# Redesigning a minibinder against 3-dehydroquinate dehydratase

The target was 3-dehydroquinate dehydratase from Prochlorococcus marinus.

Target sequence: MDLLLINGPNLNLVGKREPSIYGSQTLEDIQEELLTLANELGANLKFFQSNSEGEMIDCIQNSVGSIDGILINAGAYTHTSIALRDALLGVAIPYVEVHLSNIYSREEFRHKSFLSDKALGLVCGFGANSYQLALEGIVSYLKRV

Starting binder sequence: MENLKLDKDEEKALEAAEKHFKELLKKNPDGVARAFKTKDGHLGQIYFGGYFDFMEDFKKRFQ

The two are predicted to dock like this:
């Protein structure tokens, strides 16, 4: 099965800023560990990160026919982007919403998600392990369908 | 095992998450929502719209 992890705005700074919120692992460190787990689960995992909403939309659209499942940490666009929501629903690829931090312990405007109501799942607050848990969840789902 | 020791701010976060997860579970009644304290003391929260039995892999992370 072919999986895609999408990271939205500012997630390229993980491990470089705000370690009390996001932990001290860089995005590259997290992705290396995820590749190890994906290989153990028999999945191929690709990565994409952009600060641009439009580039994320294009990436989602370009996934049709080649990607079986998406893990998405859309950063702030989780709480603001109807456009990303429409892109994900439009391609109808199963996806899991991911957050490093517990969004419910942060500002109230982070409690709302445009992505979660149609997602397979939502994982937040485990730091880098949020990605690991989301990967396990989507592989489990895809093996059952 | 749902007897988490939470401070006041963590209790508020749990309540906010449960409000949201109740709405998600209405659409996916076979879904699962769980809260955990990580080994480093953070509050983690999981929702999935169907039953996923991967808890055996999680025991090391939360024991």
């Amino acid at each position: 099965m072919d999986l895609l992890l999408i990271n939205g705005p500012n997630l390229n700074l993980v491990g470089k800023r705000e370690p009390s919120i996001y932990g001290s692992q860089t995005l590259e460190d997290i992705q290396e560990e995820l590749l190890t787990l994906a290989n153990e689960l028999g999945a191929n995992l690709k990565f994409f990160q952009s600060n641009s909403e439009g580039e994320m939309i294009d990436c989602i659209q370009n996934s049709v026919g080649s990607i079986d499942g998406i893990l998405i940490n859309a950063g702030a666009y989780t709480h603001t982007s109807i456009a990303l929501r429409d892109a994900l629903l439009g391609v109808a690829i199963p996806y899991v919403e991911v957050h490093l931090s517990n969004i419910y312990s942060r500002e109230e405007f982070r409690h709302k998600s445009f992505l979660s109501d149609k997602a397979l799942g939502l994982v937040c607050g485990f730091g880098a392990n949020s990605y690991q848990l989301a990967l396990e969840g989507i592989v489990s789902y895809l093996k059952r369908v | 095992m749902e007897n988490l020791k939470l401070d006041k701010d963590e209790e508020k976060a749990l309540e906010a998450a449960e409000k949201h997860f109740k709405e998600l579970l209405k659409k996916n009644p076979d879904g699962v929502a769980r809260a955990f304290k990580t080994k480093d003391g953070h509050l983690g929260q999981i929702y999935f719209g169907g039953y996923f039995d991967f808890m055996e892999d999680f025991k090391k992370r939360f024991q």

All structures and binding effects were computed rather than measured.

## 1. A17D and F58L

The binder variant carrying A17D and F58L was predicted to bind less tightly than the starting design, which remained the incumbent, or best design so far. In binder helix 1, D17 lay against target Y104 as alanine had, and in helix 2, L58 still met target L133. With the partners unchanged, the cost may have come from partly burying a charge, shrinking a hydrophobic side chain, or both.

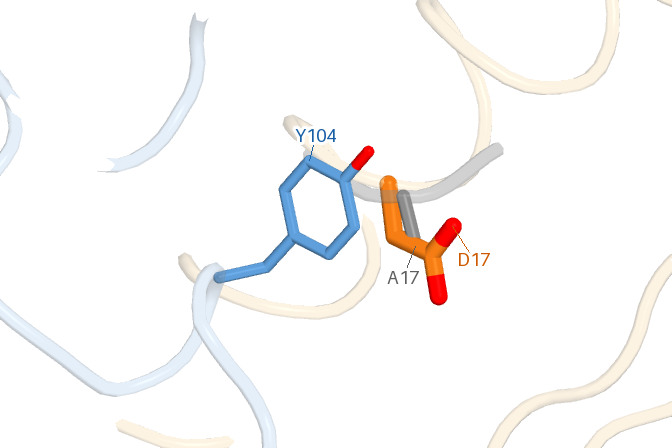
A17D beside target Y104, with the old side chain in gray, the new one in orange and the target in blue. Here and below, any dashes link polar atoms that lie close in one sampled model; only those that persist from model to model count as bonds in the text.

## 2. F21Y and R61Q

With F21Y and R61Q, predicted affinity was lower than the incumbent's. In binder helix 1, Y21 retained contact with target Y104 and L122 but brought a hydroxyl to a largely nonpolar patch. In helix 2, neutral Q61 gave up the salt bridge to target E136 and only grazed the surface. Binder L24 also parted from target S116. Either change could have been responsible.

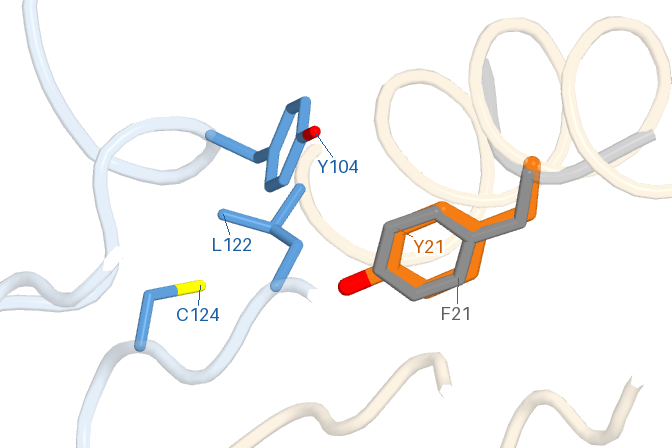
F21Y with target Y104, L122 and C124.

## 3. F21V and Y47H

Modelling suggested that F21V and Y47H left affinity far lower than before. In the incumbent, F21 rested on target Y104 and L122, while Y47 in strand 2 covered target G121 and hydrogen-bonded, backbone to backbone, with target L122. The variant could not be placed reliably, so a need for these large rings was only an inference.

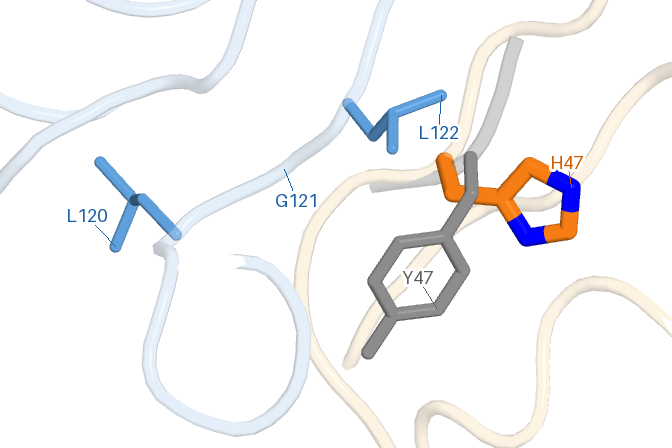
Y47H with target L120, G121 and L122.

## 4. E18K and L43Y

The modelled interaction of the E18K and L43Y variant lost much strength against the incumbent. Binder E18, in helix 1, had made no consistent target contact, and L43, in strand 2, had formed a backbone hydrogen bond with target N102. No dependable complex emerged for the variant, and the old contacts did not explain the loss.

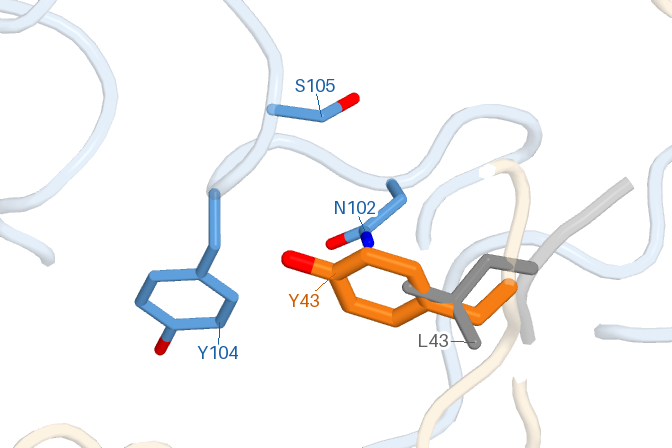
L43Y with target N102, Y104 and S105.

## 5. A13N and H20Y

In short, the prediction for A13N and H20Y, both in binder helix 1, was worse binding. N13 sat against target Y104 and S105 as alanine had. Y20 still touched target Y104 but lacked the histidine's hydrogen bonds to target Y104 and S116. Tyrosine probably could not reproduce the geometry of the ring nitrogens, although the larger, polar N13 may also have contributed.

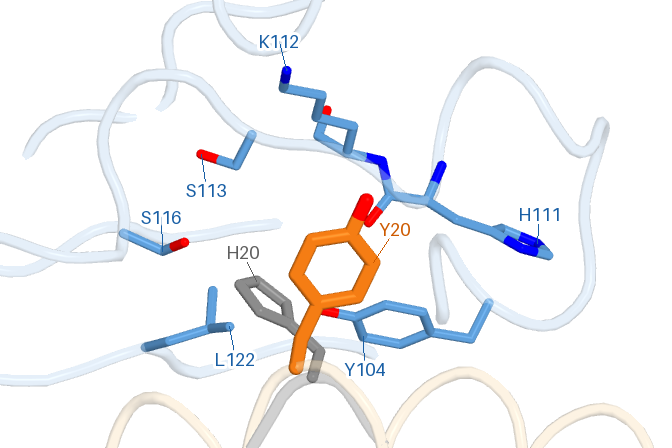
H20Y with target residues including Y104, H111 and S116.

## 6. A17K and K27L

The A17K and K27L variant was expected to bind more weakly than the incumbent. In binder helix 1, K17 stayed against target Y104, and L27 replaced a salt bridge to target D117 with simple packing. Binder H20 lost its hydrogen bond to target Y104, possibly because the long lysine crowded that ring, though the effects of the changes could not be separated.

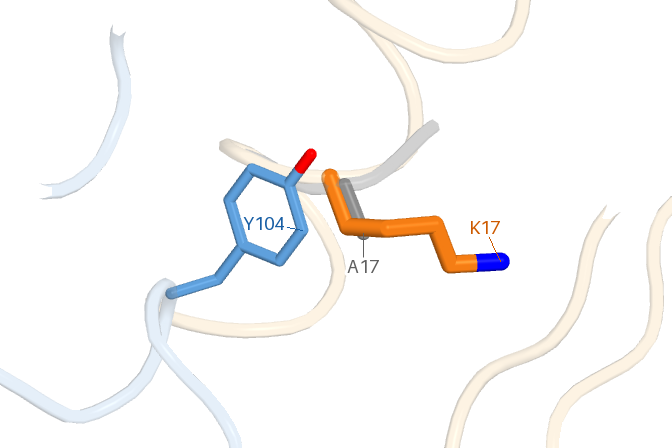
A17K beside target Y104.

## 7. I46V and G49A

The I46V and G49A variant was predicted to bind more tightly than the incumbent, and both changes were carried forward. In binder strand 2, I46 had pressed against target V123, whereas the shorter valine only brushed target L122, V123 and F126. In the following loop, A49 preserved the backbone hydrogen bond with target L120 and added packing against it. Binder F54 also reached target S140. The alanine methyl may have filled space and stiffened the loop, but it was not tested alone.

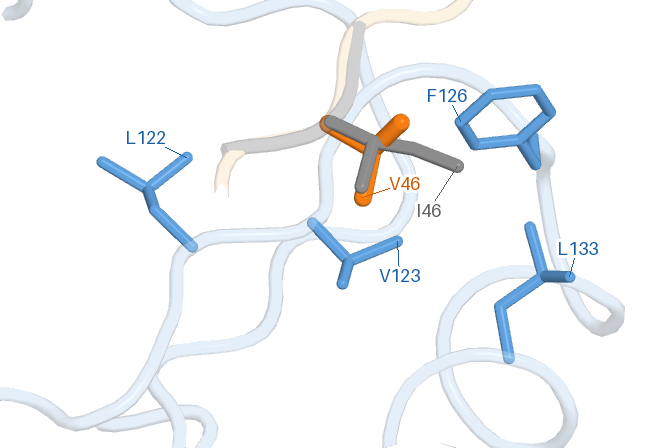
I46V with target L122, V123, F126 and L133.

## 8. K27E and Y51P

With K27E and Y51P, computed affinity was about the same as the incumbent's, and neither change was kept. Binder K27 had only skimmed target D117 in this incumbent, and the like-charged E27 made no lasting contact. In the binder loop, P51 formed a backbone hydrogen bond with target R144, which tyrosine had scarcely reached. Binder D53 gained a salt bridge to that arginine, and binder F62 met target N129, without a clear net benefit.

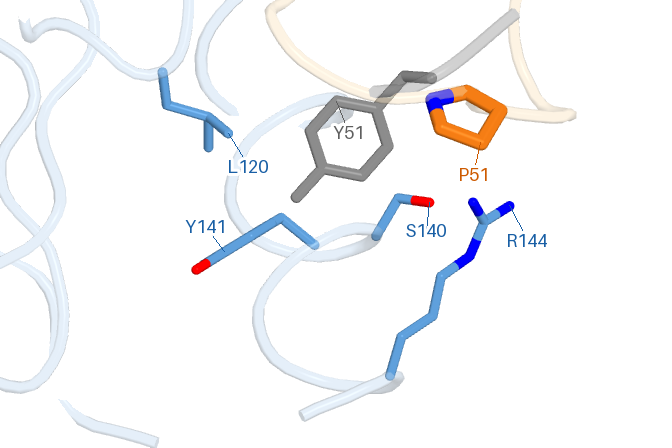
Y51P with target L120, S140, Y141 and R144.

## 9. A13R and G44S

The model indicated that A13R and G44S left affinity much lower than before. Binder A13 had fitted against target Y104 and S105, and G44 in strand 2 had lightly touched target N102, C124, G125 and F126. Larger side chains may not have fitted at one or both sites, but the variant's placement was too uncertain to show this.

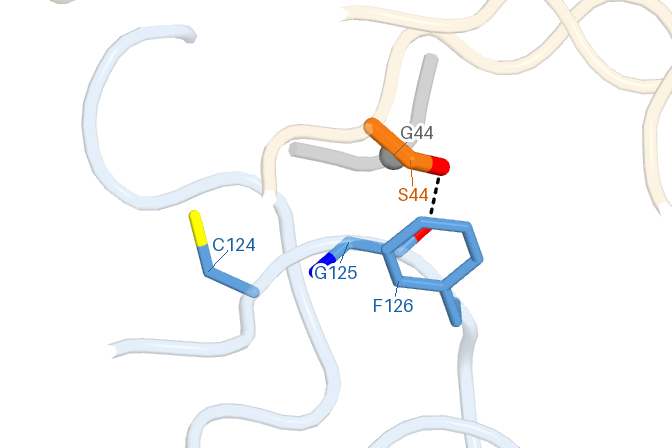
G44S with target C124, G125 and F126.

## 10. A16L and R61K

The predicted interaction of the A16L and R61K variant roughly kept the strength of the incumbent, which stayed in place. In binder helix 1, L16 retained target Y104 and extended to target H111. K61 lost the arginine's salt bridge to target E136 and its contact with target L133. Binder V46 and F48 gained contact with target L133 as binder F62 lost it. Added hydrophobic packing may have offset the missing charge pair.

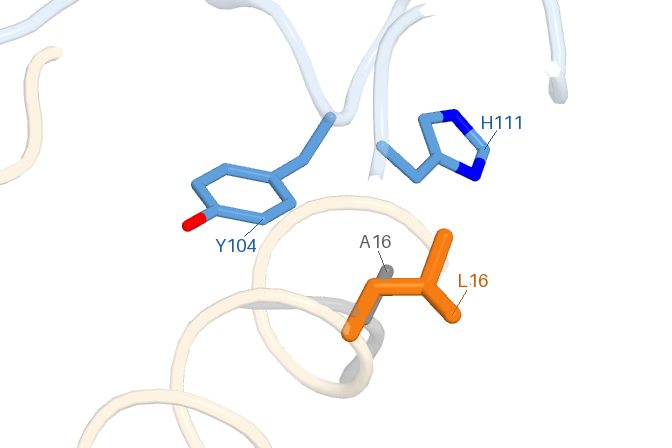
A16L with target Y104 and H111.

## 11. T38N and F54Y

For T38N and F54Y, the prediction amounted to little change in binding, so neither was adopted. In binder strand 1, the more polar N38 all but lost threonine's contact with target F126, while binder V46 gained one. In helix 2, Y54 held target E136 and S140 but no longer target G137. Binder Q45 lost its hydrogen bond to target N102. These losses were apparently minor or compensated.

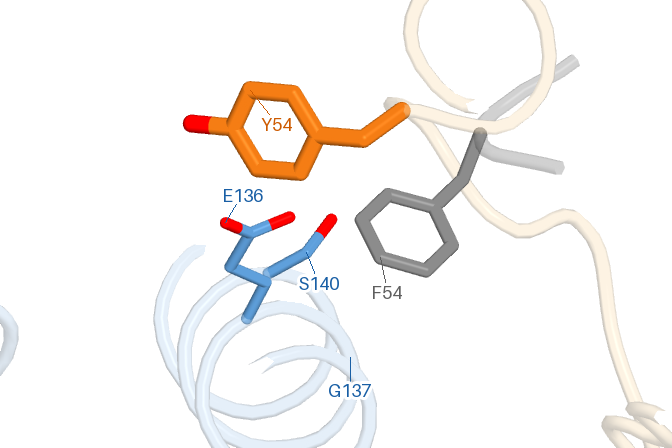
F54Y with target E136, G137 and S140.

## 12. L43F and G50E

The L43F and G50E variant was expected to bind more tightly than the incumbent and replaced it. Binder F43 maintained the backbone hydrogen bond with target N102. In the binder loop, where glycine had lacked a regular partner, E50 formed a salt bridge with target R144. Binder H42 and Y47 gained packing with target F126 and L122, respectively, while binder Q45 lost its bond to target N102. The new charge pair was a plausible contributor, though neither change was isolated.

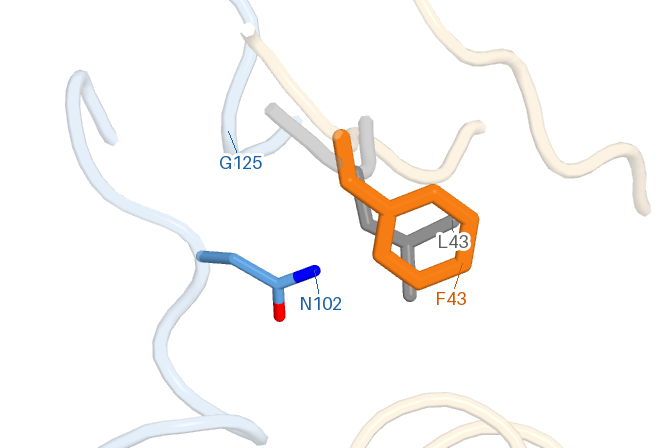
L43F with target N102 and G125.

## 13. Y47I and R61L

The Y47I and R61L variant was predicted to bind far less tightly than the incumbent. Binder I47 kept its backbone bond and packing with target L122 but no longer covered target G121, and binder L61 could not pair with target E136. Binder Q45 regained its bond to target N102, but in helix 1, H20 lost its bond to target Y104 and F21 left target L122. As in trial 3, a large loss accompanied replacement of Y47, suggesting that its broad ring suited the flat surface over a glycine, although both trials included another change.

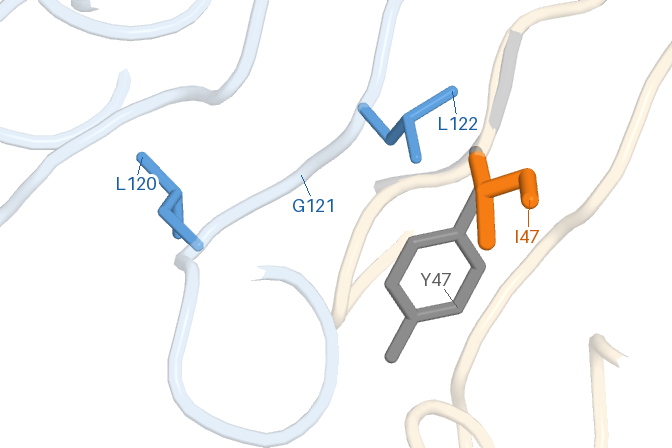
Y47I with target L120, G121 and L122.

## 14. A17K and F62R

With A17K and F62R, modelled affinity was far below the incumbent's. Binder A17 had touched target Y104, and F62 in helix 2 had rested on target F126 and N129. No reliable bound arrangement was found for the variant. Both changes put long, charged side chains at packing sites, which may have made burial costly.

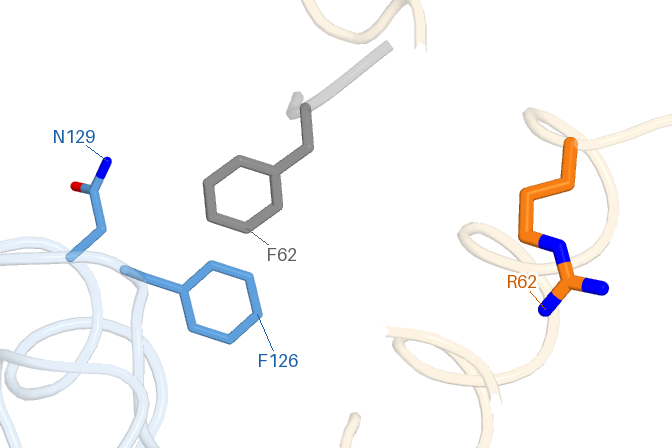
F62R with target F126 and N129, the variant superimposed on the earlier design's pose.

## 15. A17G and K27I

Modelling suggested that A17G and K27I left affinity higher than before, and both were carried forward. Binder G17 retained only a glancing contact with target Y104, and I27 exchanged lysine's salt bridge to target D117 for packing. Binder F48 gained target L133, while binder A16, Y47 and F62 lost packing with target H111, L122 and F126, respectively. The contacts did not readily explain the gain, although removing a methyl may have let helix 1 settle differently.

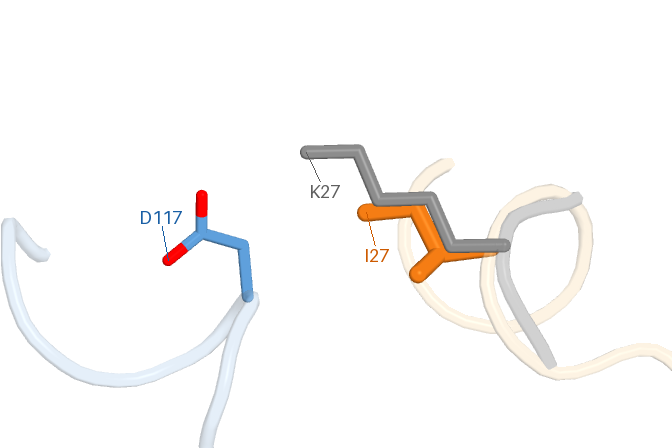
K27I beside target D117.

## 16. Q45K and A49D

The computed interaction of the Q45K and A49D variant lost a great deal of strength against the incumbent. In binder strand 2, K45 kept the backbone bond with target C124 and leaned on target Y104, but lacked the hydrogen bond to target N102 that glutamine made in this incumbent. Binder D49 preserved alanine's contacts with target L120, and binder F48 lost target L133. Neither new charge found a salt bridge, so shielding either from water may have been costly.

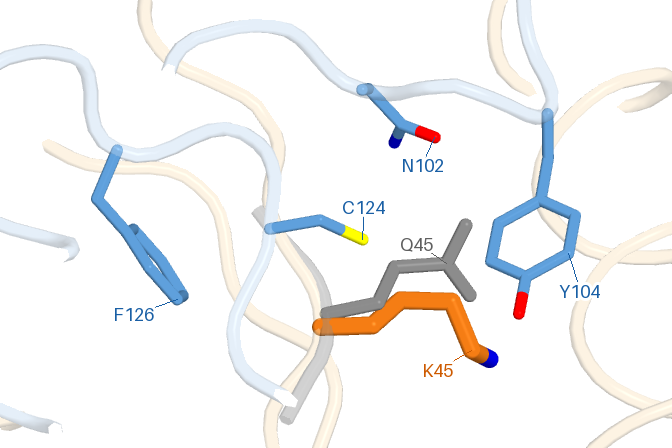
Q45K with target N102, Y104, C124 and F126.

## 17. E50K and F52M

In brief, E50K and F52M brought no clear change in predicted binding and were not kept. In the binder loop, K50 lost the salt bridge to target R144, while flexible M52 stayed on target Y141 and shifted from target S140 to G137. Binder F48 lost target L133. Either the salt bridge mattered less than trial 12 had suggested, or methionine compensated.

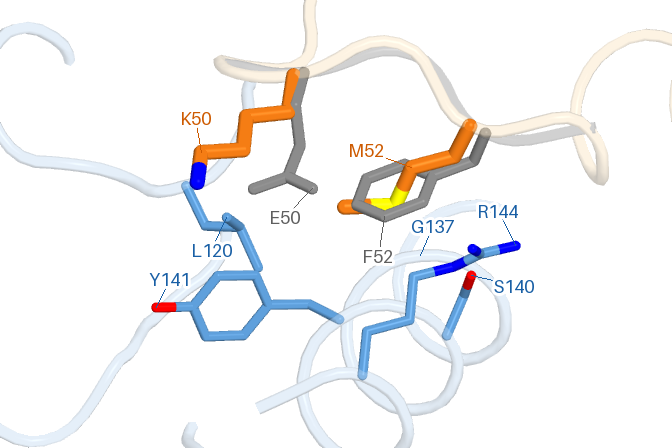
F52M and E50K with target L120, G137, S140, Y141 and R144.

## 18. F36L and F52L

The F36L and F52L variant was expected to bind much more weakly than the incumbent. F36 in binder strand 1 had lain against target F126, and binder F52 against target S140 and Y141. The variant's position on the target was unresolved. Leucine may have lacked the reach or flat face to meet these aromatic partners, although the tolerated methionine in trial 17 argued against a strict need for a ring at position 52.

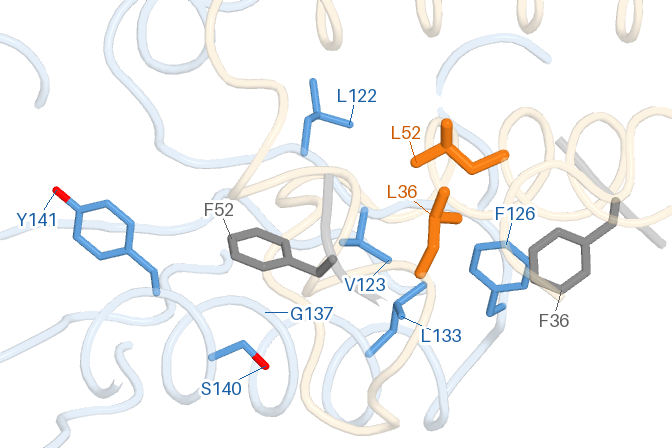
F52L and F36L with target residues including F126, S140 and Y141, the variant superimposed on the earlier design's pose.

## 19. F43Y and F62L

The F43Y and F62L variant was predicted to bind about as well as the incumbent, which was retained. Binder Y43 kept the backbone hydrogen bond with target N102, L62 still met target N129, and binder F58 gained target Q132. Tolerance of Y43 here suggested that the loss in trial 4 depended on E18K or on the earlier sequence background.

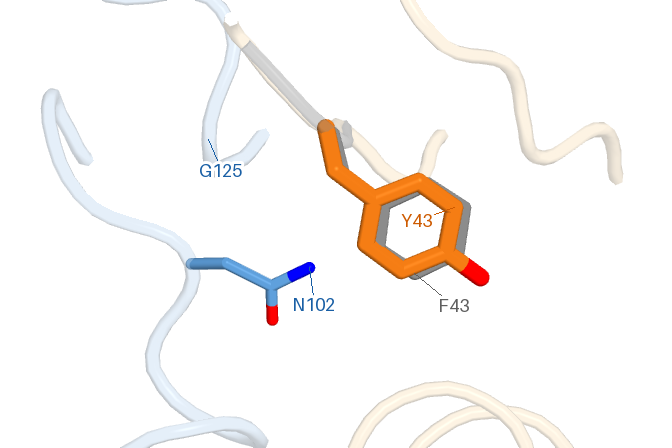
F43Y with target N102 and G125.

## The final design and what the target favored

The best design came from trial 15 and carried A17G, K27I, L43F, I46V, G49A and G50E. It was predicted to bind far better than the starting design, with a confidently modelled interface.

Final binder sequence: MENLKLDKDEEKALEAGEKHFKELLKINPDGVARAFKTKDGHFGQVYFAEYFDFMEDFKKRFQ

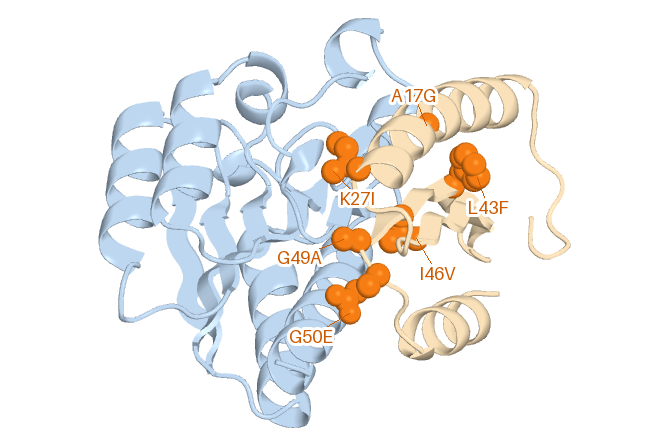
The final complex, with the target in pale blue, the binder in pale orange and side chains that differ from the start as orange spheres.

Because changes came in pairs, preferences at single positions remained inferences. The predictions favored a binder strand and loop whose backbone, at positions 45, 47 and 49, paired with target C124, L122 and L120. Along this stretch they favored glutamine at 45 to reach target N102, valine at 46, tyrosine at 47 over target G121, and alanine at 49. Binder position 43 accepted phenylalanine or tyrosine, and glutamate at 50 paired with target R144 but appeared dispensable.

Around target Y104, the favored binder had small residues at 13 and 17, a hydrogen-bonding histidine at 20 and phenylalanine at 21. Isoleucine at binder position 27 served against target D117 without a salt bridge. Binder F36, F48, F52, F54 and F58 covered target F126 and the helical face from L133 to Y141, with methionine tolerated at 52 and leucine at 62. Arginine at binder position 61 paired with target E136, though a lysine variant held level.

The predictions argued against adding charge at binder packing positions 13, 17, 49 and 62, replacing H20, Q45 or Y47, and trimming the rings at 21, 36 and 58.